Side-chain preferences of a minibinder against a DUF6673 domain-containing protein

The surface covered by the binder was a largely helical face of a DUF6673 domain-containing protein from Eubacteriales, a band of nonpolar side chains bordered by charged and polar ones. The binder, 68 residues long, laid two helices against it. All structures and binding outcomes described here were computed, and none was measured in an assay.

Target sequence: MIINGIELEDLNGLDYEIAQKVEKELEKTQGIQAKIANLKNSEGIKVICDAINEIFDNIFGEGTSEKVFKNKRDLLISMKAFEDLCMNYKESQNAINDIFKKYSPNRAARRNK

Starting binder: MNKAIILIVAFFLEVAPFLLSLVKDLEENGEEDEEIIRRLRRKAIRLIRRAIRLLREELEEEEEEEDD

Predicted complex (target, then binder):
């Protein structure tokens, strides 16, 4: 996938370590509104961007957010990057569904393609 | 329902109000750069629309599982 002009490896939902990392990082985003609710706007931007930076670094490796975001905290760029990451993960989940249905005793699973 | 998808939806719906709060503050402080206001509004709407789409797709997948 291409994130802010940088090519990153597509997520693989069949890889236990990737799926675990994605789930763990998504769990950390719970309650982000509570963290930013009483902050100045600039600090809220920082918290959101830093959370997204951490997600990219933990999934793809240290230094990834620096490559992708070039040490800038632009809320719109970071949110787009996170949205694109999430869509890539959902697409990998669809591929898992297709694989699971292919091995189902009911060959009608082809109707989902 | 896929827990990862629910967490994604939650994040989009938590950030969208923050974007609208930024818009409100910019308008109250007399910000004249209408392009940044428009981009922030459009992003907030897009996050809400994506959250709705993800939930709709999960409901459609549930219906398929019930049929199988």
């Amino acid at each position: 996938m291409i994130i802010n002009g940088i090519e990153l490896e597509d997520l693989n939902g069949l890889d236990y370590e990737i799926a675990q990392k994605v789930e763990k990082e998504l769990e950390k985003t719970q309650g982000i509104q509570a963290k930013i609710a009483n902050l100045k706007n600039s600090e809220g931007i920082k918290v959101i961007c830093d959370a997204i930076n951490e997600i990219f670094d933990n999934i793809f490796g240290e230094g990834t957010s620096e490559k992708v975001f070039k040490n800038k905290r632009d809320l719109l760029i970071s949110m787009k990057a996170f949205e694109d990451l999430c869509m890539n993960y959902k697409e990998s989940q669809n591929a898992i569904n297709d694989i699971f249905k292919k091995y189902s005793p009911n060959r009608a699973a082809r109707r989902n393609k | 329902m896929n827990k990862a998808i629910i967490l994604i939806v939650a994040f989009f719906l938590e950030v969208a109000p923050f974007l609208l709060s930024l818009v409100k503050d910019l308008e109250e402080n007399g910000e004249e750069d209408e392009e940044i206001i428009r981009r922030l509004r459009r992003k907030a709407i897009r996050l809400i629309r994506r959250a709705i789409r993800l939930l709709r797709e999960e409901l459609e997948e549930e219906e398929e599982e019930e049929d199988d």

The binder's first helix set Ile8, Phe11, Phe12, Val15 and Phe18 against nonpolar target residues, including Leu26, Ile32, Ile48, Met79 and Phe82. Its second helix ran past target Leu76 and Met87 and formed salt bridges with target Glu83 and Lys90. Each mutant was made from, and compared with, the working design: the best so far, initially the starting binder.

1. The I5L+L7M+R50H+E58R mutant was predicted to bind less tightly than the working design. Binder Leu5 and Met7 kept their predecessors' partners, and Met7 added a backbone hydrogen bond to target Gln30. On the second helix, His50 exchanged a salt bridge with target Glu83 for packing against Met87, and Arg58 made no lasting contact. Binder Glu14 also lost its hydrogen bond to the target's Gln33 backbone. No single mutation could be held responsible.

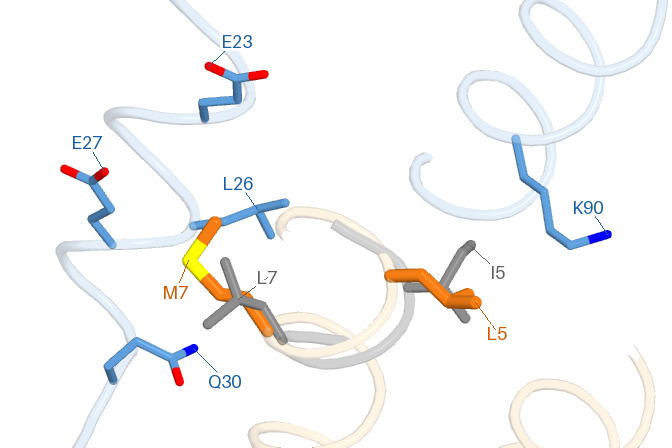
L7M and I5L are shown with target Leu26, Glu27, Gln30 and Lys90, the old side chains in gray, the new in orange and the target's residues in blue. Only one of the repeated predictions is pictured each time, with dashes for its possible hydrogen bonds; the text follows the consensus of the predictions, so the two can differ.

2. For F12R+R50A+E61K+E64I, predicted affinity fell sharply. Binder Phe12 had rested against target Phe82 and Glu83, whereas arginine only grazed Glu83. The other mutations removed salt bridges to target Glu83, Lys90 and Lys101. Replacing an aromatic ring with a charge beside the nonpolar band was a plausible cause, though it could not be separated from the rest.

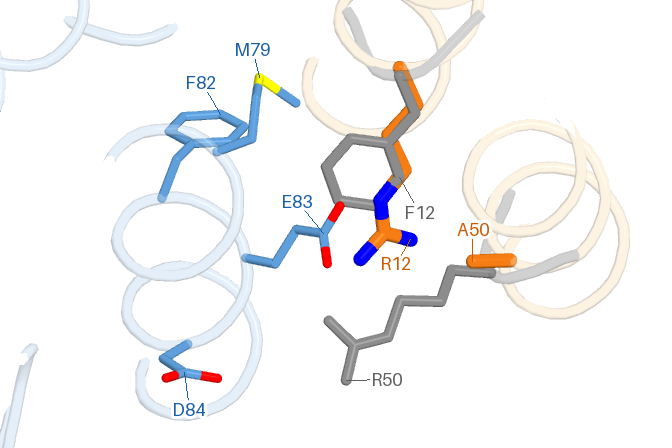
F12R and R50A are shown with target Met79, Phe82, Glu83 and Asp84.

3. E14K+K43Y+L54Q appeared to hurt binding in the prediction. Binder Glu14 had hydrogen-bonded to the backbone of target Gly31, Ile32 and Gln33; lysine bonded to Gln30 instead. Binder Tyr43 packed more broadly than lysine but reduced the salt bridge with target Glu83 to a hydrogen bond. Binder Gln54 left target Met87 and only brushed Lys90, suggesting that a polar amide suited this patch poorly.

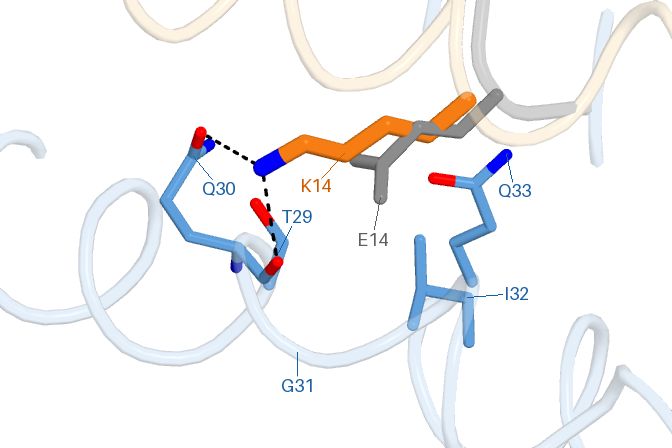
E14K is shown with the target stretch from Thr29 to Gln33.

4. Here I8W lowered predicted binding. Binder Ile8 on the first helix had touched target Leu26 and Cys86, and tryptophan reached Val22, Phe82, Leu85 and Tyr89 as well. The wider contact did not explain the loss, although so large a ring may have fitted only with strain.

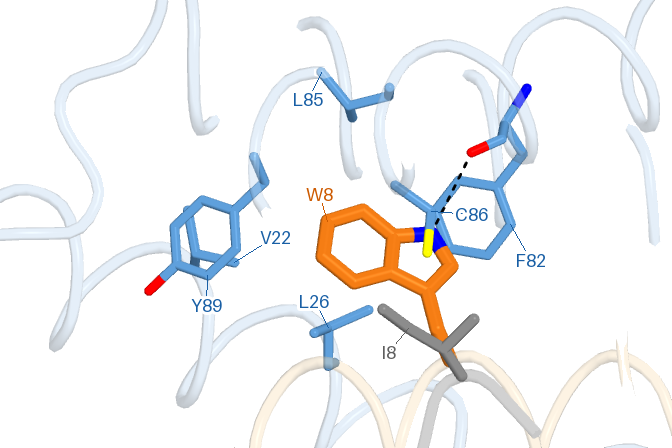
I8W is shown with target Val22, Leu26, Phe82, Leu85, Cys86 and Tyr89.

5. Adding K43H was predicted to make binding weaker. Histidine kept the second helix against target Leu76 and gained Met79, but offered Glu83 a hydrogen bond in place of a salt bridge. Across the interface, binder Glu14 lost its bonds to the target's Ile32 and Gln33 backbone. A rigid polar ring at position 43 may have disturbed the seating of the binder.

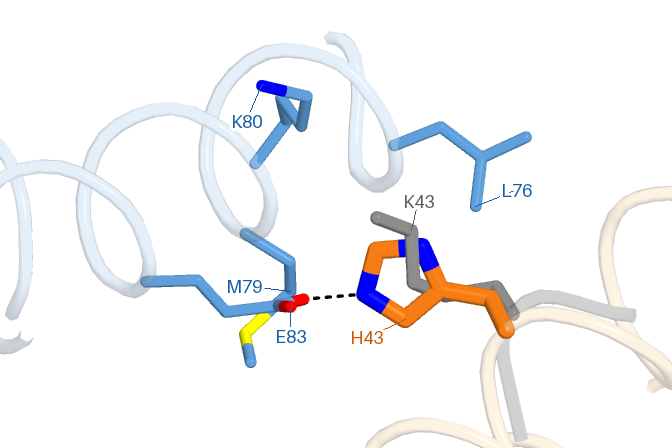
K43H is shown with target Leu76, Met79, Lys80 and Glu83.

6. L54W was expected to strengthen the complex. Binder Leu54 on the second helix had lain against target Met87 and Lys90; tryptophan kept both and extended to Cys86. Its broad ring probably covered the sulfur-containing side chains and the lysine's hydrocarbon stem more fully. This mutant became the working design.

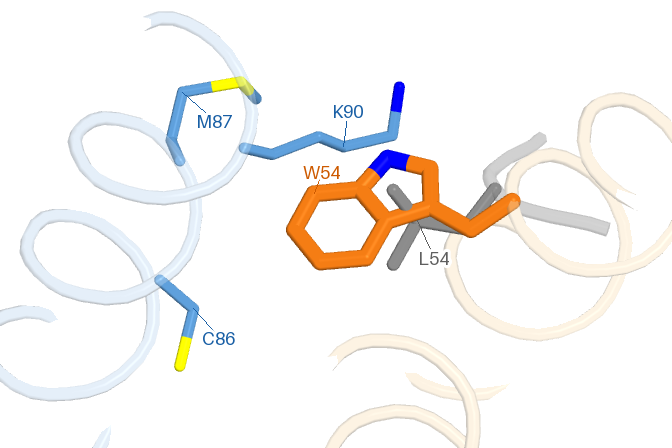
L54W is shown with target Cys86, Met87 and Lys90.

7. The L19D+L47I+R50H mutant was predicted to bind far less tightly. The model could not place it reliably, so its contacts were unknown. Previously, binder Leu19 had met target Leu75, binder Leu47 had met Met79 and Glu83, and binder Arg50 had paired with Glu83. Putting aspartate's charge against a leucine was a reasonable suspect, but was not tested alone.

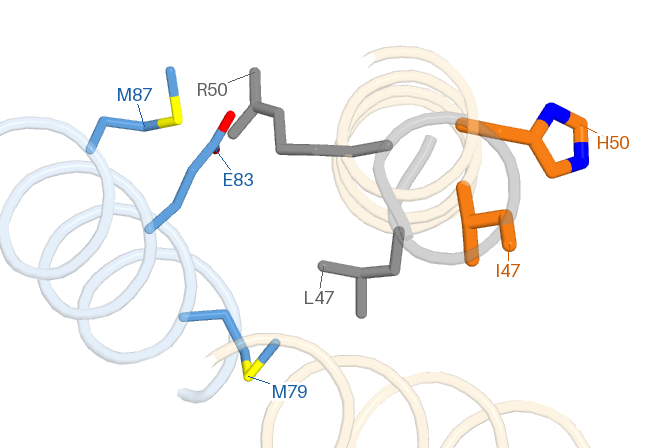
L47I and R50H are shown with target Met79, Glu83 and Met87.

8. For A4L+I5M+I8V, computed affinity dropped steeply. Near the start of the first helix, Leu4 added target Glu23 and Leu26 to alanine's contact with Tyr89, while Met5 stayed on target Lys90 and Val8 on Leu26 and Cys86. Binder Lys3 and Glu14 each lost a contact. Crowding at position 4 or underfilling at position 8 might have contributed, but the contacts gave no clear explanation.

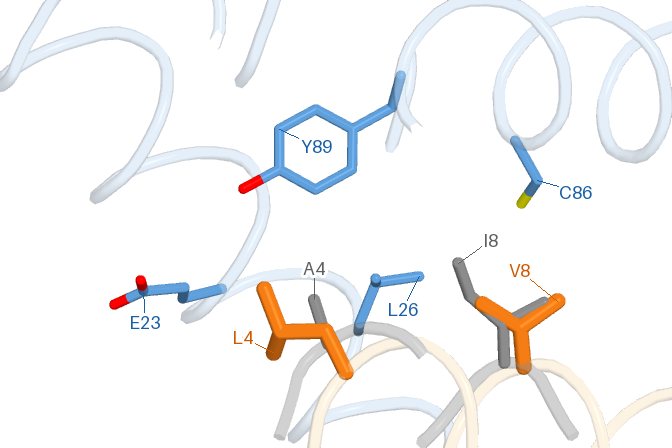
A4L and I8V are shown with target Glu23, Leu26, Cys86 and Tyr89.

9. I36T seemed to hurt predicted binding severely. Binder Ile36 on the second helix had only skimmed target Leu76, and threonine made no stable contact. Binder Lys3 and Lys43 lost packing against target Glu27 and Glu83, respectively. These changes seemed too small for the effect; the isoleucine may have helped hold the binder's own helices together.

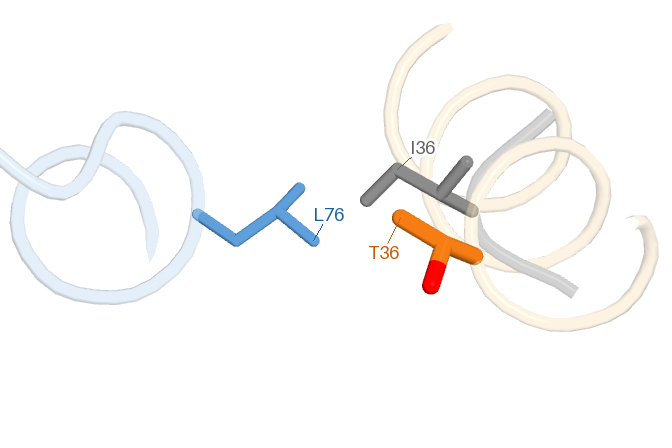
I36T is shown with target Leu76.

10. Here R50L kept predicted binding about steady. Leucine packed against target Glu83 where arginine had formed a salt bridge, and binder Arg46, one turn away, took up the charge pairing. That compensation probably made the original bridge dispensable. The mutation was not carried forward.

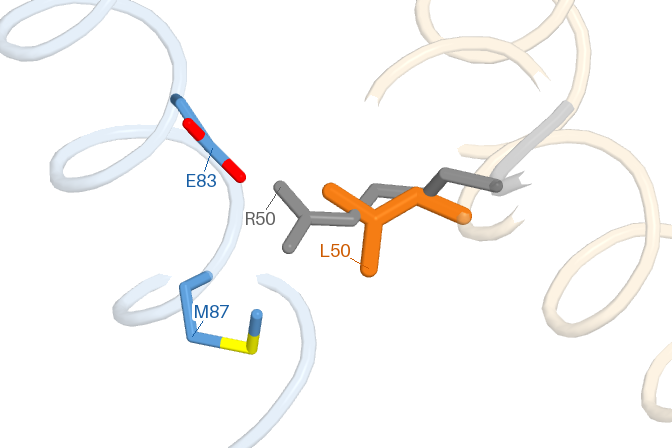
R50L is shown with target Glu83 and Met87.

11. Adding N2Y+A4L+D25Y+R50Y was predicted to make binding much weaker. The tyrosines removed the hydrogen bonds from binder Asn2 to target Gln93 and from binder Asp25 to target Asn41, along with the salt bridge from position 50 to target Glu83. Binder Leu4 again spread beyond target Tyr89, now to Val22 and Glu23, and binder Glu14 lost bonds to the target backbone. The added bulk apparently did not repay the lost polar contacts.

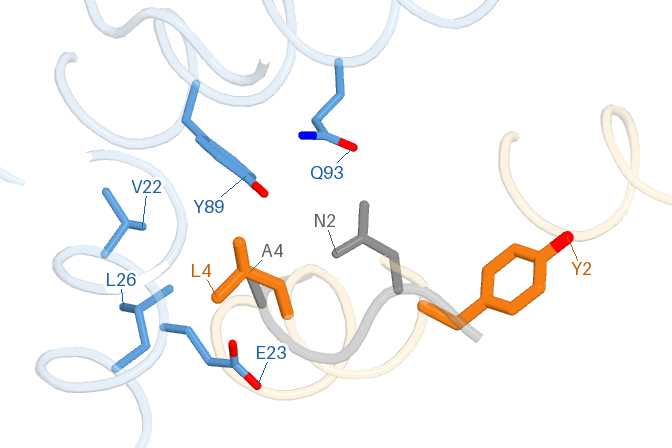
A4L and N2Y are shown with target Val22, Glu23, Leu26, Tyr89 and Gln93.

12. L22Y was expected to leave the complex essentially unchanged. In the working design, binder Leu22 touched target Asn41, and tyrosine also reached Ile45. This end of the first helix seemed to have room for a ring without benefiting from it, and leucine was retained.

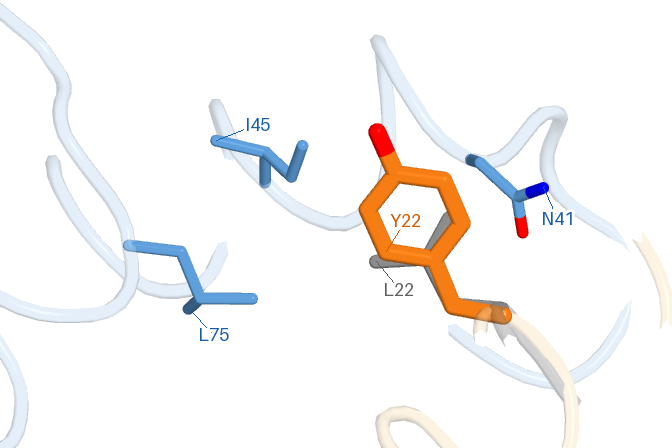
L22Y is shown with target Asn41, Ile45 and Leu75.

13. The F18L+L47N+E57D mutant was predicted to bind far less tightly. Binder Phe18 had occupied a pocket formed by target Ile36, Asn41, Gly44, Ile45, Ile48 and Leu75, and leucine no longer reached Ile45 or Ile48. Binder Asn47 hardly met target Met79 and Glu83, while the shorter Asp57 lost the salt bridge to target Lys90. Each mutation thinned the interface, so the cost may have been shared.

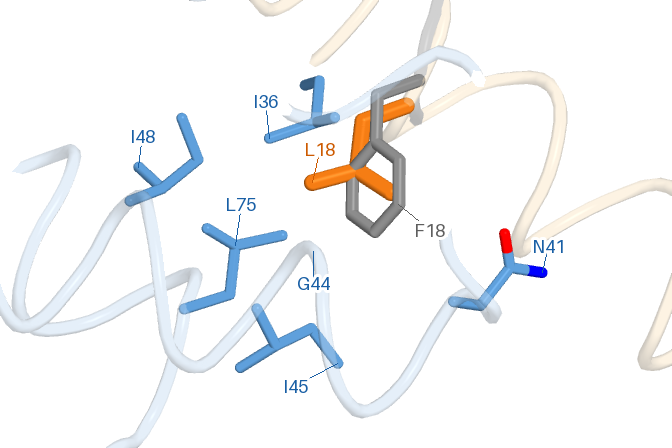
F18L is shown with target Ile36, Asn41, Gly44, Ile45, Ile48 and Leu75.

14. For L7D+E14D+K43L+R50L, predicted affinity stayed about level. Binder Asp7 left target Glu27, kept Leu26 and Gln30, and gained a backbone hydrogen bond to Gln30. Binder Asp14 still lay against target Ile32 and Gln33, without glutamate's hydrogen bonds. Both new leucines gave up salt bridges to target Glu83, which binder Arg46 again engaged, and Leu43 gained target Met79. Gains and losses may have cancelled, and the mutant was set aside.

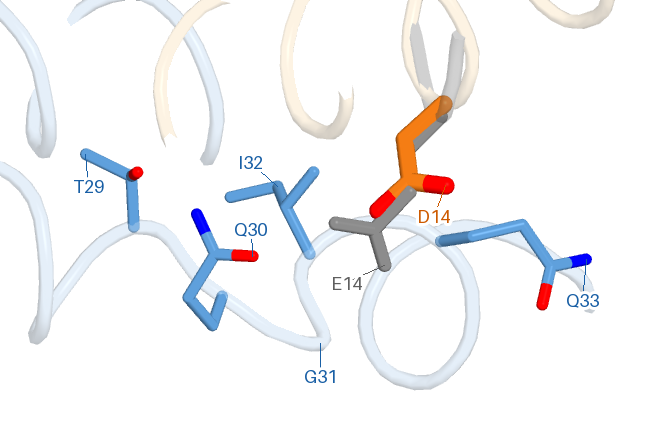
E14D is shown with target Thr29, Gln30, Gly31, Ile32 and Gln33.

15. I5L+I8L+D25E appeared to damage predicted binding heavily. Binder Leu5 stayed on target Lys90, and Glu25 kept the hydrogen bond to target Asn41. Binder Leu8, however, shifted from target Leu26 to Phe82 while retaining Cys86, and binder Phe11 lost target Met79. Together with the tryptophan and valine mutants, this suggested that position 8 depended on isoleucine's particular shape.

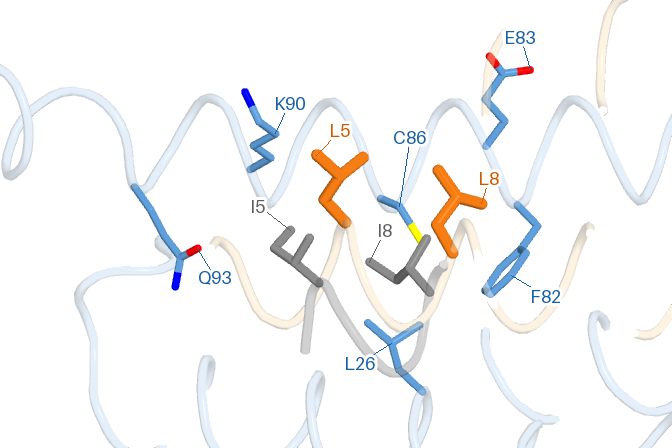
I8L and I5L are shown with target Leu26, Phe82, Cys86 and Lys90.

16. Here L7D+E14D+D68N raised predicted binding. Binder Asp7 again formed a backbone hydrogen bond to target Gln30, and Asp14 lay against Ile32 and Gln33 without bonding to their backbone. Terminal residue 68 had no lasting target contact before or after, and binder Ala4 lost target Tyr89. The contacts did not account for the gain. Relative to mutant 14, either the retained Lys43 and Arg50 or the neutral terminal side chain could have mattered. This mutant became the working design.

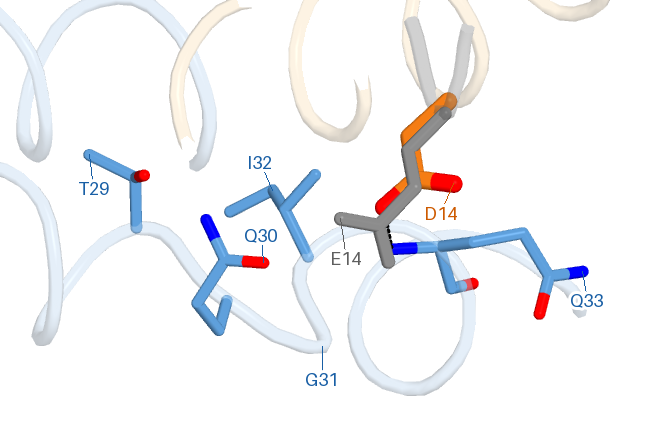
E14D is shown beside target residues Thr29 through Gln33.

17. Adding V15I+L19A+D25E was predicted to make little difference to binding. Binder Ile15 kept target Ile48 but lost Met79, which Ala19 now touched in place of leucine's contact with Leu75. Binder Glu25 preserved the hydrogen bond to target Asn41. The nonpolar packing seemed to have been redistributed without net benefit, and the working design stood.

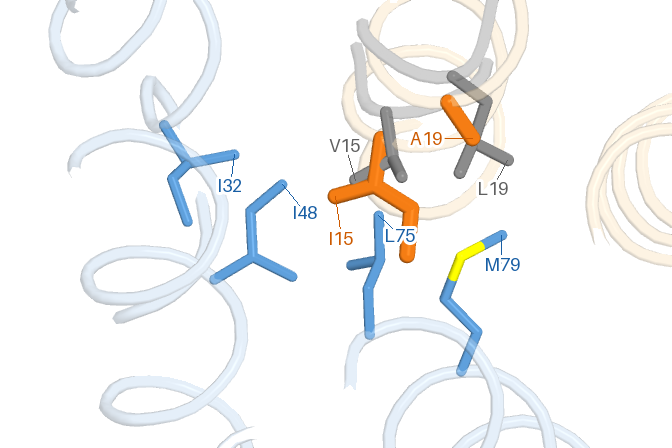
V15I and L19A are shown with target Ile32, Ile48, Leu75 and Met79.

18. V15I+L19A+K43L+R56E was expected to strengthen the complex. This time binder Ile15 held both target Ile48 and Met79, and Ala19 again met Met79. Binder Leu43 surrendered the salt bridge to target Glu83 but packed against Leu76, Met79 and Lys80. Position 56 stayed out of steady contact. Comparison with mutant 17 pointed to K43L, perhaps through nonpolar enclosure of Met79, although R56E and the retention of Asp25 could not be excluded. These mutations were kept.

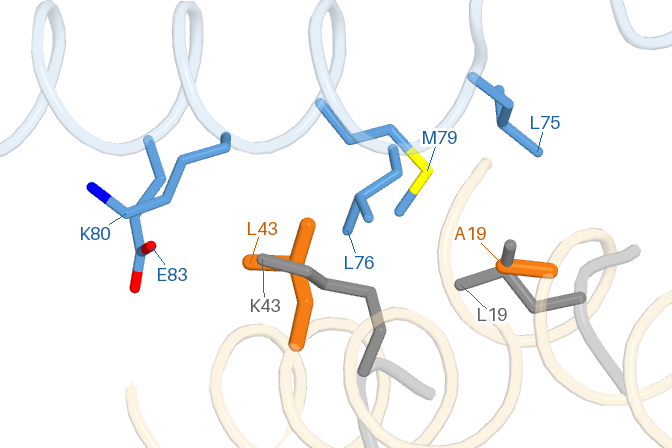
K43L and L19A are shown with target Leu75, Leu76, Met79, Lys80 and Glu83.

Mutant 18 was the best design overall, carrying L7D+E14D+V15I+L19A+K43L+L54W+R56E+D68N. It was predicted to bind far more tightly than the starting binder, and its interface was modelled with confidence.

Final binder: MNKAIIDIVAFFLDIAPFALSLVKDLEENGEEDEEIIRRLRRLAIRLIRRAIRWLEEELEEEEEEEDN

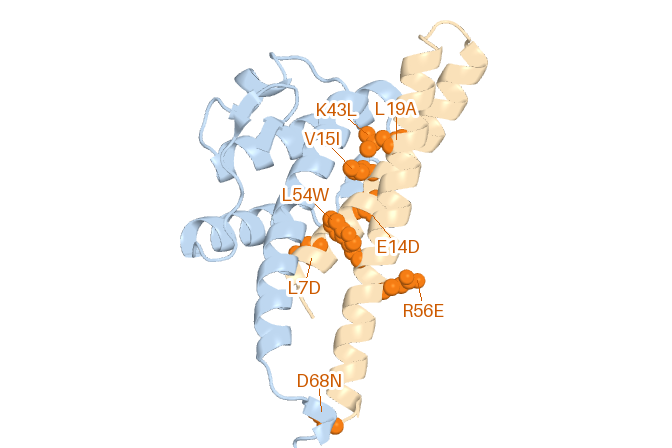
The whole final complex is shown with the target in pale blue, the binder in pale orange and side chains that differ from the start as orange spheres.

The predictions favored a closely fitted nonpolar first helix, with Ile8 against target Leu26 and Cys86, Phe11 and Phe12 around target Phe82, and Phe18 in the pocket lined by target Ile45 and Ile48. On the second helix, the clearest preference was for tryptophan at position 54, over target Cys86, Met87 and Lys90. Binder Ile15, Ala19 and Leu43 around target Met79, and Asp7 and Asp14 beside the target's Gln30 to Gln33 stretch, were favored only within combinations.

At the margins, the favored design kept an arginine partner for target Glu83, which binder position 46 or 50 could supply, Glu57 for target Lys90, and small polar side chains at positions 2 and 25 for target Gln93 and Asn41. The predictions argued against tryptophan at position 8, histidine at 43 and threonine at 36. Less certainly, since these changes came in groups, they discouraged charge at 12 or 19, extra bulk at 4, other aliphatic shapes at 8 and smaller side chains at 18 or 47.